# Tuning a minibinder against a Bastillevirus membrane-bound protein

The starting design was an 84-residue helical minibinder that rested its first and fourth helices against a membrane-bound protein from Bastillevirus. Every structure here, like every gain, loss or lack of change in binding, was computed rather than measured.

Target sequence, possibly a single domain: MFTLYTFTYGALCKHDFDDAKSALTFMVAGVDAGDFTPASLWERTPEGSRVVFNRKELRDIYIKS

Starting binder: MSLEEAHDILVRLKNRVDREGRVSREEAARIFNTLISIARQVARDRRDVEEIERKAREIYNAGADADYVNDLIMSAIVLVEDNA

Backbone model:
Amino acid sequence: MFTLYTFTYGALCKHDFDDAKSALTFMVAGVDAGDFTPASLWERTPEGSRVVFNRKELRDIYIKS
Amino acid sequence: MSLEEAHDILVRLKNRVDREGRVSREEAARIFNTLISIARQVARDRRDVEEIERKAREIYNAGADADYVNDLIMSAIVLVEDNA
């Protein structure tokens, strides 16, 4: 499971996805629409949470999209 | 302090760094002390605290770039949520 963290006017929001591709598609669309700014993407595992993409990496993905 | 208070402190720190886009080494050191203090209070696994401490030293020594400071704040937020 993947969790995308976003900011909307200082409020930290969480969005859960089954896979990273779905999370990135949502991130690109939301940033393009001006709905939020990306904070980071994390993977939830039985061993804990791991960063998949930090803020800079998400921004780079958006720019290249 | 409560987990809710810790989370709020961290989110406010992240918002400030995001808005300003820069941070002095002195300010970064104060932020890192806050992150480490919170991590020590919430983390059940000491290795999670040690990882934040290690990254803080690396970021400080590399010039305290605001993007890296921001990333470490985010890591502390996730740690609080995972240990709630």

On binder helix 1, V11 lay against target L12, while K14 and N15 met target F7. Binder N15 also hydrogen-bonded to the backbone of target G10. Target R55 formed salt bridges with binder D18 and D67, with the like charge of binder K14 nearby.

Along helix 4, binder D71 hydrogen-bonded to target N54, binder M74 leaned on target Y5, and binder V78 sat against target Y5 and W42. Binder E81 hydrogen-bonded to target Y5 and paired with the target's own K14, while binder D82 engaged target R44 and S49.

Each mutant was compared with the incumbent, the best design up to that point. Swap positions always refer to the binder.

## 1. Positions 15 and 78

Applied to this binder, N to R at position 15 with V to L at position 78 was predicted to be highly detrimental to binding. The asparagine had bonded to target G10, and the valine had fitted against target Y5 and W42. Larger side chains may have crowded either site, but the mutant had no reliable pose to confirm this.

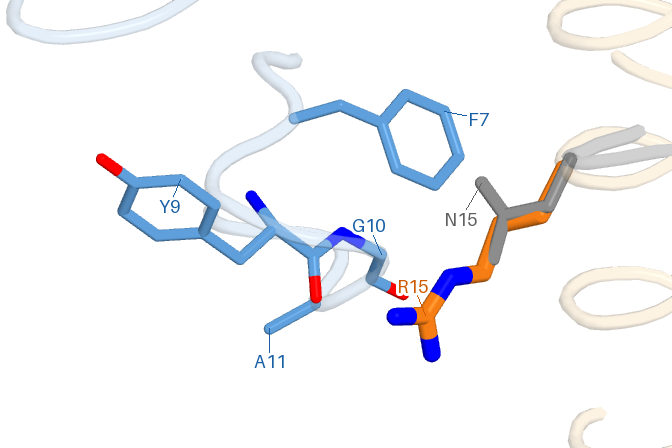
N to R at position 15, overlaid on the earlier pose, with the old side chain gray, the new one orange and target F7, G10 and A11 blue. Throughout, dashed lines are the polar contacts of just the one model drawn; only those that persist from model to model count as bonds in the text.

## 2. Positions 67, 75 and 81

Swapping D to S at position 67, S to M at position 75 and E to V at position 81 was worth a look, because it severely impaired predicted binding. The acids that had paired with target R55 and K14 were gone, and methionine added bulk near target W42. Lost charge pairing was a plausible cause, though the new contacts could not be established.

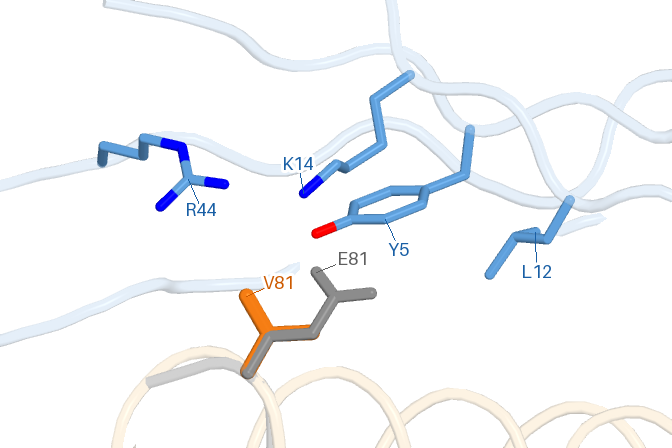
E to V at position 81, overlaid on the earlier pose near target Y5, K14 and R44.

## 3. Positions 18, 71 and 81

The form with D to Y at position 18, D to L at position 71 and E to W at position 81 was predicted to grip the target far less tightly. No dependable pose emerged. The acids had served target R55, N54, Y5 and K14, whose polar groups probably found poorer partners in the bulky, uncharged replacements.

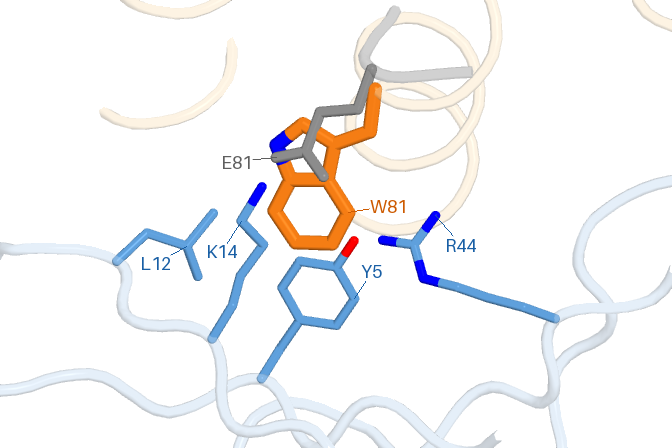
E to W at position 81, set on the earlier pose beside target Y5, K14 and R44.

## 4. Positions 11 and 77

Together, V to N at position 11 and I to S at position 77 were predicted to be very harmful to binding. The valine had rested on target L12, which the isoleucine only grazed. Polar replacements may have covered that leucine poorly or weakened the binder's own packing, but the mutant's placement was uncertain.

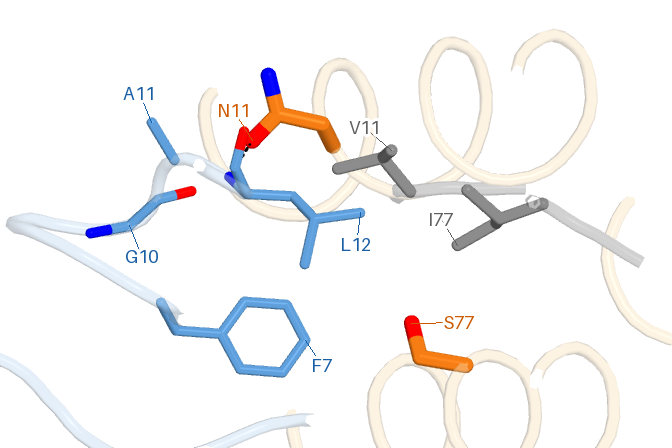
V to N at position 11 and I to S at position 77, with target F7 and L12.

## 5. Positions 7 and 78

Swapping H to K at position 7 and V to I at position 78 impaired predicted binding. The histidine had scarcely reached target L12, and isoleucine only modestly enlarged the side chain facing target Y5 and W42. Without a trustworthy pose, the contacts did not explain the loss.

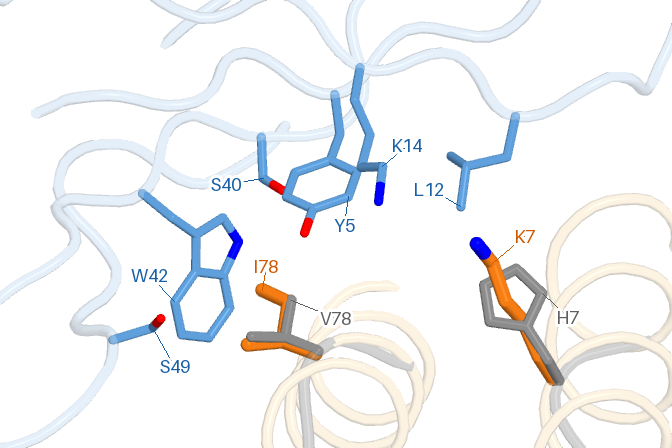
V to I at position 78 and H to K at position 7, overlaid on the earlier pose with target Y5, L12 and W42.

## 6. Positions 70, 75 and 78

The mutant carrying N to Q at position 70, S to I at position 75 and V to W at position 78 was expected to hold the target much more weakly. Binder N70 and S75 had only brushed target R55 and W42, respectively. Tryptophan may have overfilled the valine's place against target Y5 and W42, although no clear pose emerged and no single swap could be blamed.

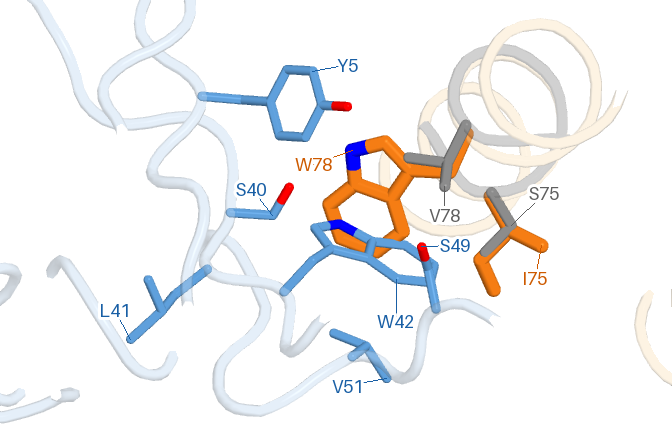
V to W at position 78 and S to I at position 75, set on the earlier pose near target Y5, W42 and S49.

## 7. Positions 15 and 74

In this binder, N to L at position 15 with M to I at position 74 was predicted to be strongly detrimental. Leucine's side chain could not reproduce the hydrogen bond to target G10, and branched isoleucine may have fitted target Y5 less easily than flexible methionine. The mutant's position was too uncertain to check either explanation.

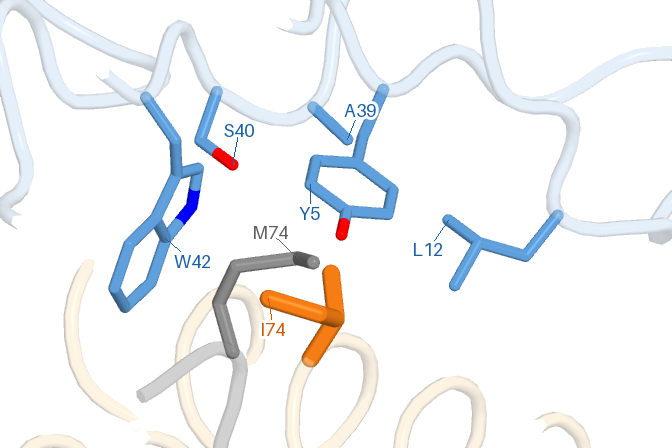
M to I at position 74, with target Y5, L12 and A39.

## 8. Positions 67 and 70

Swapping D to E at position 67 and N to Q at position 70 deserved attention, because it greatly improved predicted binding. Each swap kept its chemistry and added a methylene group. Binder E67 now formed salt bridges with target R59 as well as R55, and binder Q70 settled against target R55, suggesting that extra reach helped.

Binder D71 traded its hydrogen bond with target N54 for one to the backbone of target R55, and binder M74 gained contact with target F7 and A39. Both swaps were carried forward in the new incumbent.

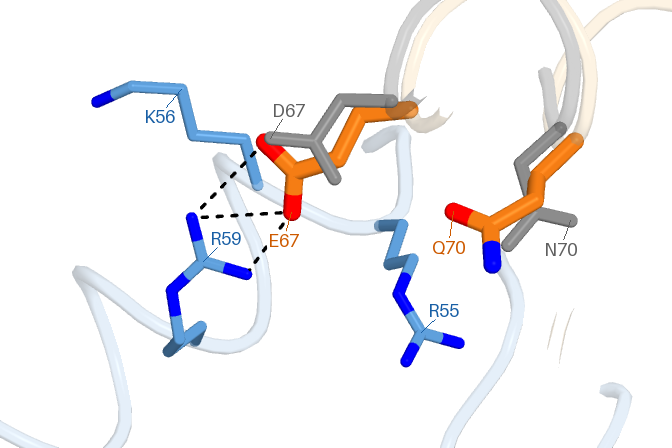
D to E at position 67 and N to Q at position 70, with target R55, K56 and R59.

## 9. Positions 14, 18 and 68

The form with K to A at position 14, D to E at position 18 and Y to D at position 68 was predicted to grip more tightly. Alanine still touched target F7 but removed a positive charge near target R55. Binder E18 kept the salt bridge to that arginine, lay against target F7 and hydrogen-bonded to target T37. Binder D68 paired with target K56, whereas the tyrosine had made no lasting contact.

Binder N15 moved its hydrogen bond to the backbone of target L12, and binder Q70 shifted from target R55 to F7. Better charge matching probably contributed, though the effects could not be separated. All three swaps entered the incumbent.

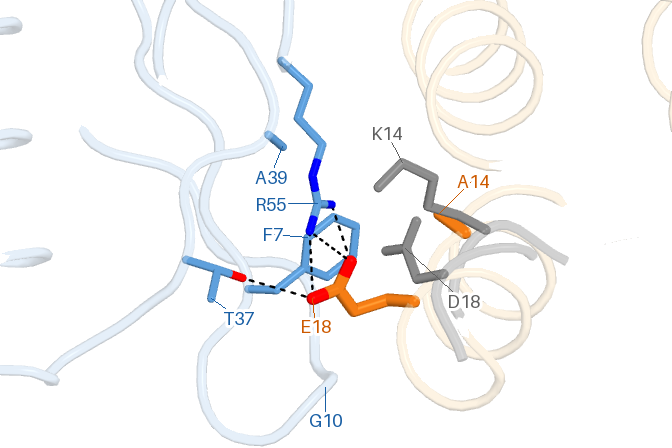
D to E at position 18 and K to A at position 14, with target F7, T37 and R55.

## 10. Positions 19, 71 and 74

Applied together, R to K at position 19, D to E at position 71 and M to L at position 74 were predicted to be roughly neutral. Lysine still met target G10, and leucine added target A39 to the methionine's contacts with target Y5 and L12. Position 71 lost its hydrogen bond to target R55, and binder D65 and D68 lost their salt bridges to target K56. Gains and losses may have cancelled, and the incumbent stayed.

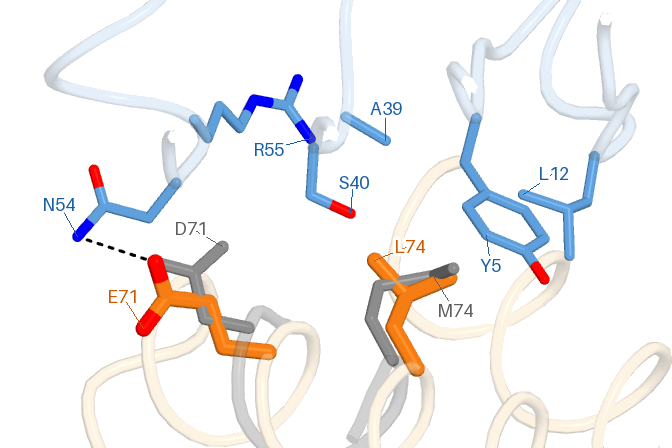
M to L at position 74 and D to E at position 71, with target Y5, L12, A39, N54 and R55.

## 11. Positions 78 and 81

Swapping V to H at position 78 and E to R at position 81 was instructive, because it sharply impaired predicted binding. Histidine kept the aromatic contacts and added hydrogen bonds to target Y5 and S49. Arginine still bonded to target Y5, but put a positive charge beside target K14 and R44, the glutamate's former partners. That repulsion may have outweighed the new bonds.

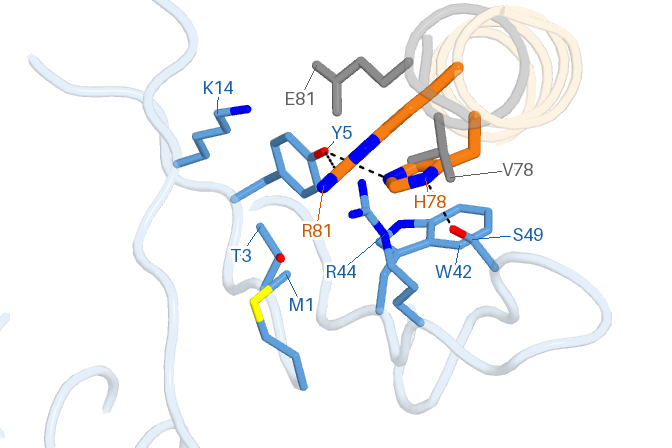
V to H at position 78 and E to R at position 81, with target Y5, K14, W42, R44 and S49.

## 12. Positions 65, 67 and 71

The mutant with D to T at position 65, E to V at position 67 and D to T at position 71 was modelled as gripping less tightly. The acids had collectively engaged target N54, R55, K56 and R59, whereas none of the replacements held a stable contact. Binder D68 also lost target K56. Short, neutral side chains apparently left this basic patch poorly served.

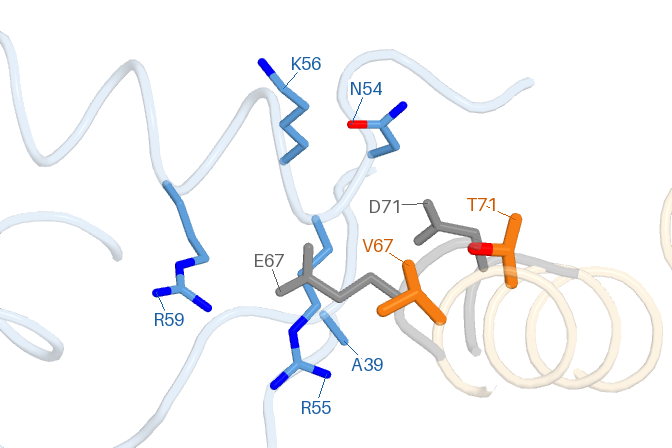
E to V at position 67 and D to T at position 71, with target N54, R55, K56 and R59.

## 13. Positions 67 and 77

In this binder, E to Q at position 67 with I to V at position 77 was predicted to be about neutral. Glutamine gave up the salt bridges to target R55 and R59 yet still lay along target R55 and K56, suggesting that length and packing mattered more here than charge. Valine, like isoleucine, only skimmed target L12. Neither swap was kept.

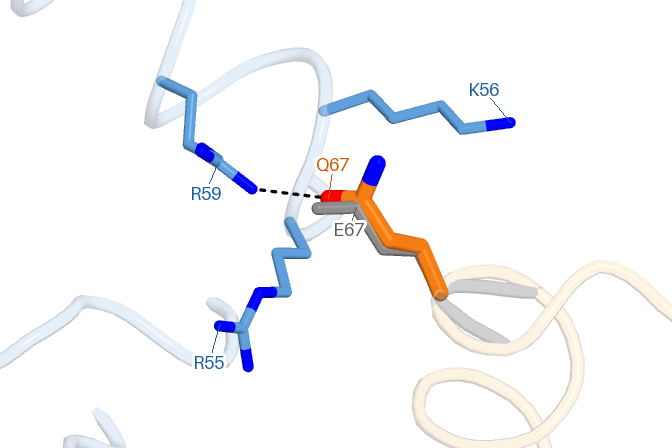
E to Q at position 67, with target R55, K56 and R59.

## 14. Positions 14, 68 and 75

Swapping A to E at position 14, D to K at position 68 and S to M at position 75 badly impaired predicted binding. Small residues against target F7 and W42 became larger, and an acidic partner of target K56 became positive. Crowding and repulsion were both plausible, but there was no credible pose to distinguish them.

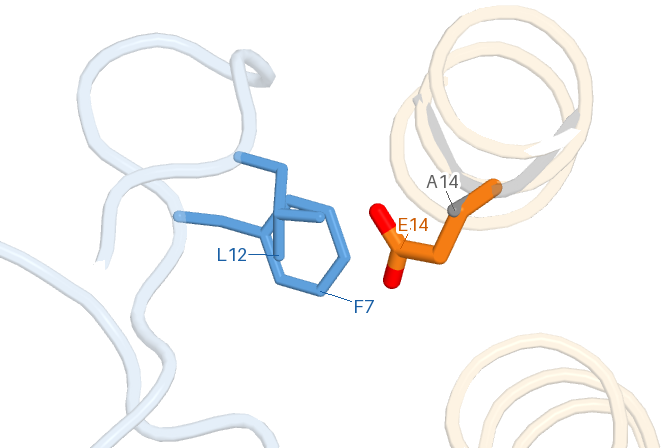
A to E at position 14, overlaid on the earlier pose near target F7 and L12.

## 15. Positions 74 and 81

The form with M to F at position 74 and E to F at position 81 was predicted to hold on far less tightly. Binder F74 added contact with target F7 and A39, but binder F81 merely leaned on target R44, losing the glutamate's salt bridges and its bond to target Y5. Binder D71 also let go of target N54 and R55. Broader packing seemingly could not repay the polar losses.

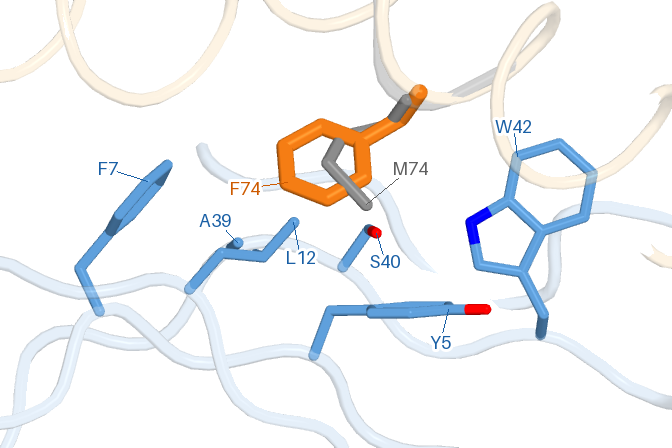
M to F at position 74, with target Y5, F7, L12 and A39.

## 16. Positions 71, 77 and 81

Combined, D to N at position 71, I to K at position 77 and E to Y at position 81 were predicted to be very damaging to binding. The swaps removed acids near target R55, K14 and R44 and introduced a charge near nonpolar target L12. A more positive binder probably suited this surface poorly, though its pose remained unresolved.

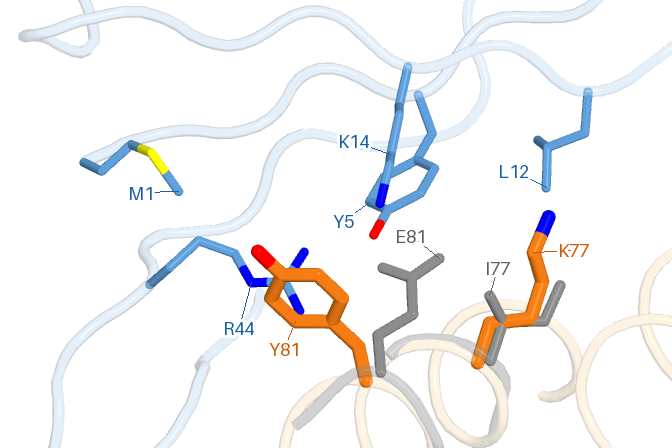
E to Y at position 81 and I to K at position 77, set on the earlier pose with target Y5, L12, K14 and R44.

## 17. Positions 18, 70 and 74

Swapping E to F at position 18, Q to L at position 70 and M to F at position 74 merited a look, because it impaired predicted binding. Each new side chain touched target F7, but position 18 lost its hydrogen bond to target T37 and salt bridge to target R55. Binder N15 also disengaged from target G10, A11 and L12. Nonpolar contact again seemed a poor substitute for polar pairing.

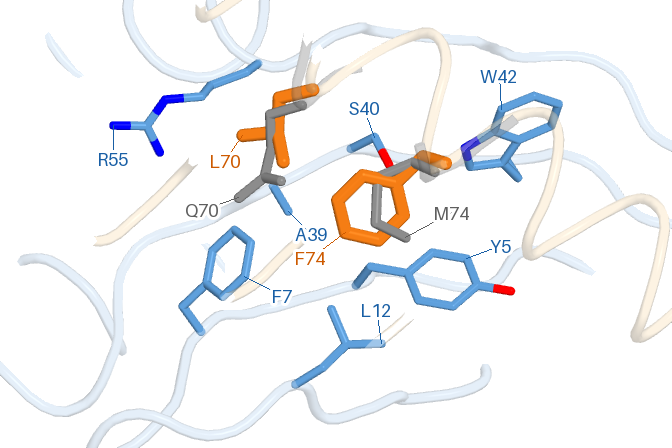
M to F at position 74 and Q to L at position 70, with target Y5, F7, L12 and R55.

## 18. Positions 67, 71 and 81

The mutant with E to Y at position 67, D to E at position 71 and E to D at position 81 was expected to grip much less tightly. Tyrosine touched target R55 without a salt bridge, binder E71 hardly met the target, and binder D65 and D68 lost target K56. The shorter binder D81 kept target Y5 and K14 but exchanged the salt bridge with target R44 for a backbone hydrogen bond. Weaker pairing at both ends of helix 4 probably contributed.

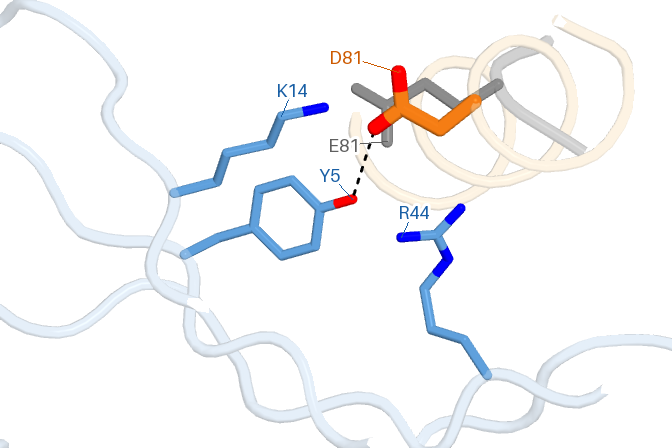
E to D at position 81, with target Y5, K14 and R44.

## The final design and what the target wants

The best design was mutant 9, predicted to bind far better than the start and modelled with a confident interface. It carried A14, E18 and D68, along with E67 and Q70 from mutant 8.

Final binder: MSLEEAHDILVRLANRVEREGRVSREEAARIFNTLISIARQVARDRRDVEEIERKAREIYNAGADAEDVQDLIMSAIVLVEDNA

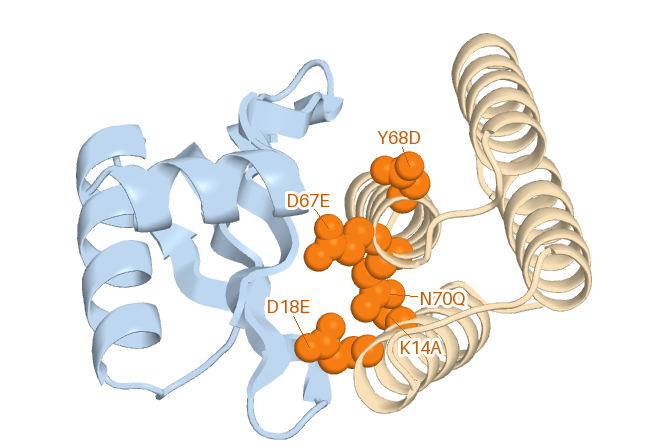
The whole final complex, with the target pale blue, the binder pale orange and the side chains that differ from the start as orange spheres.

The predictions favored a modest nonpolar center flanked by acids. Binder V11, M74 and V78 covered target L12, Y5 and W42, with small A14 and S75 alongside and N15 bonding to the target backbone. Leucine appeared tolerable at position 74. Around target R55, K56 and R59, the favored binder offered E18, D65, D68 and D71, plus glutamate or glutamine at position 67, while its Q70 met target F7. Binder E81 and D82 served the other basic patch, at target K14 and R44.

The predictions argued against placing positive charges near either patch, trading paired polar residues for hydrophobic ones, and enlarging positions 75 and 78. Every mutant that replaced binder N15, S75, V78 or E81 fared worse, although each also carried other swaps, so these preferences remained inferences.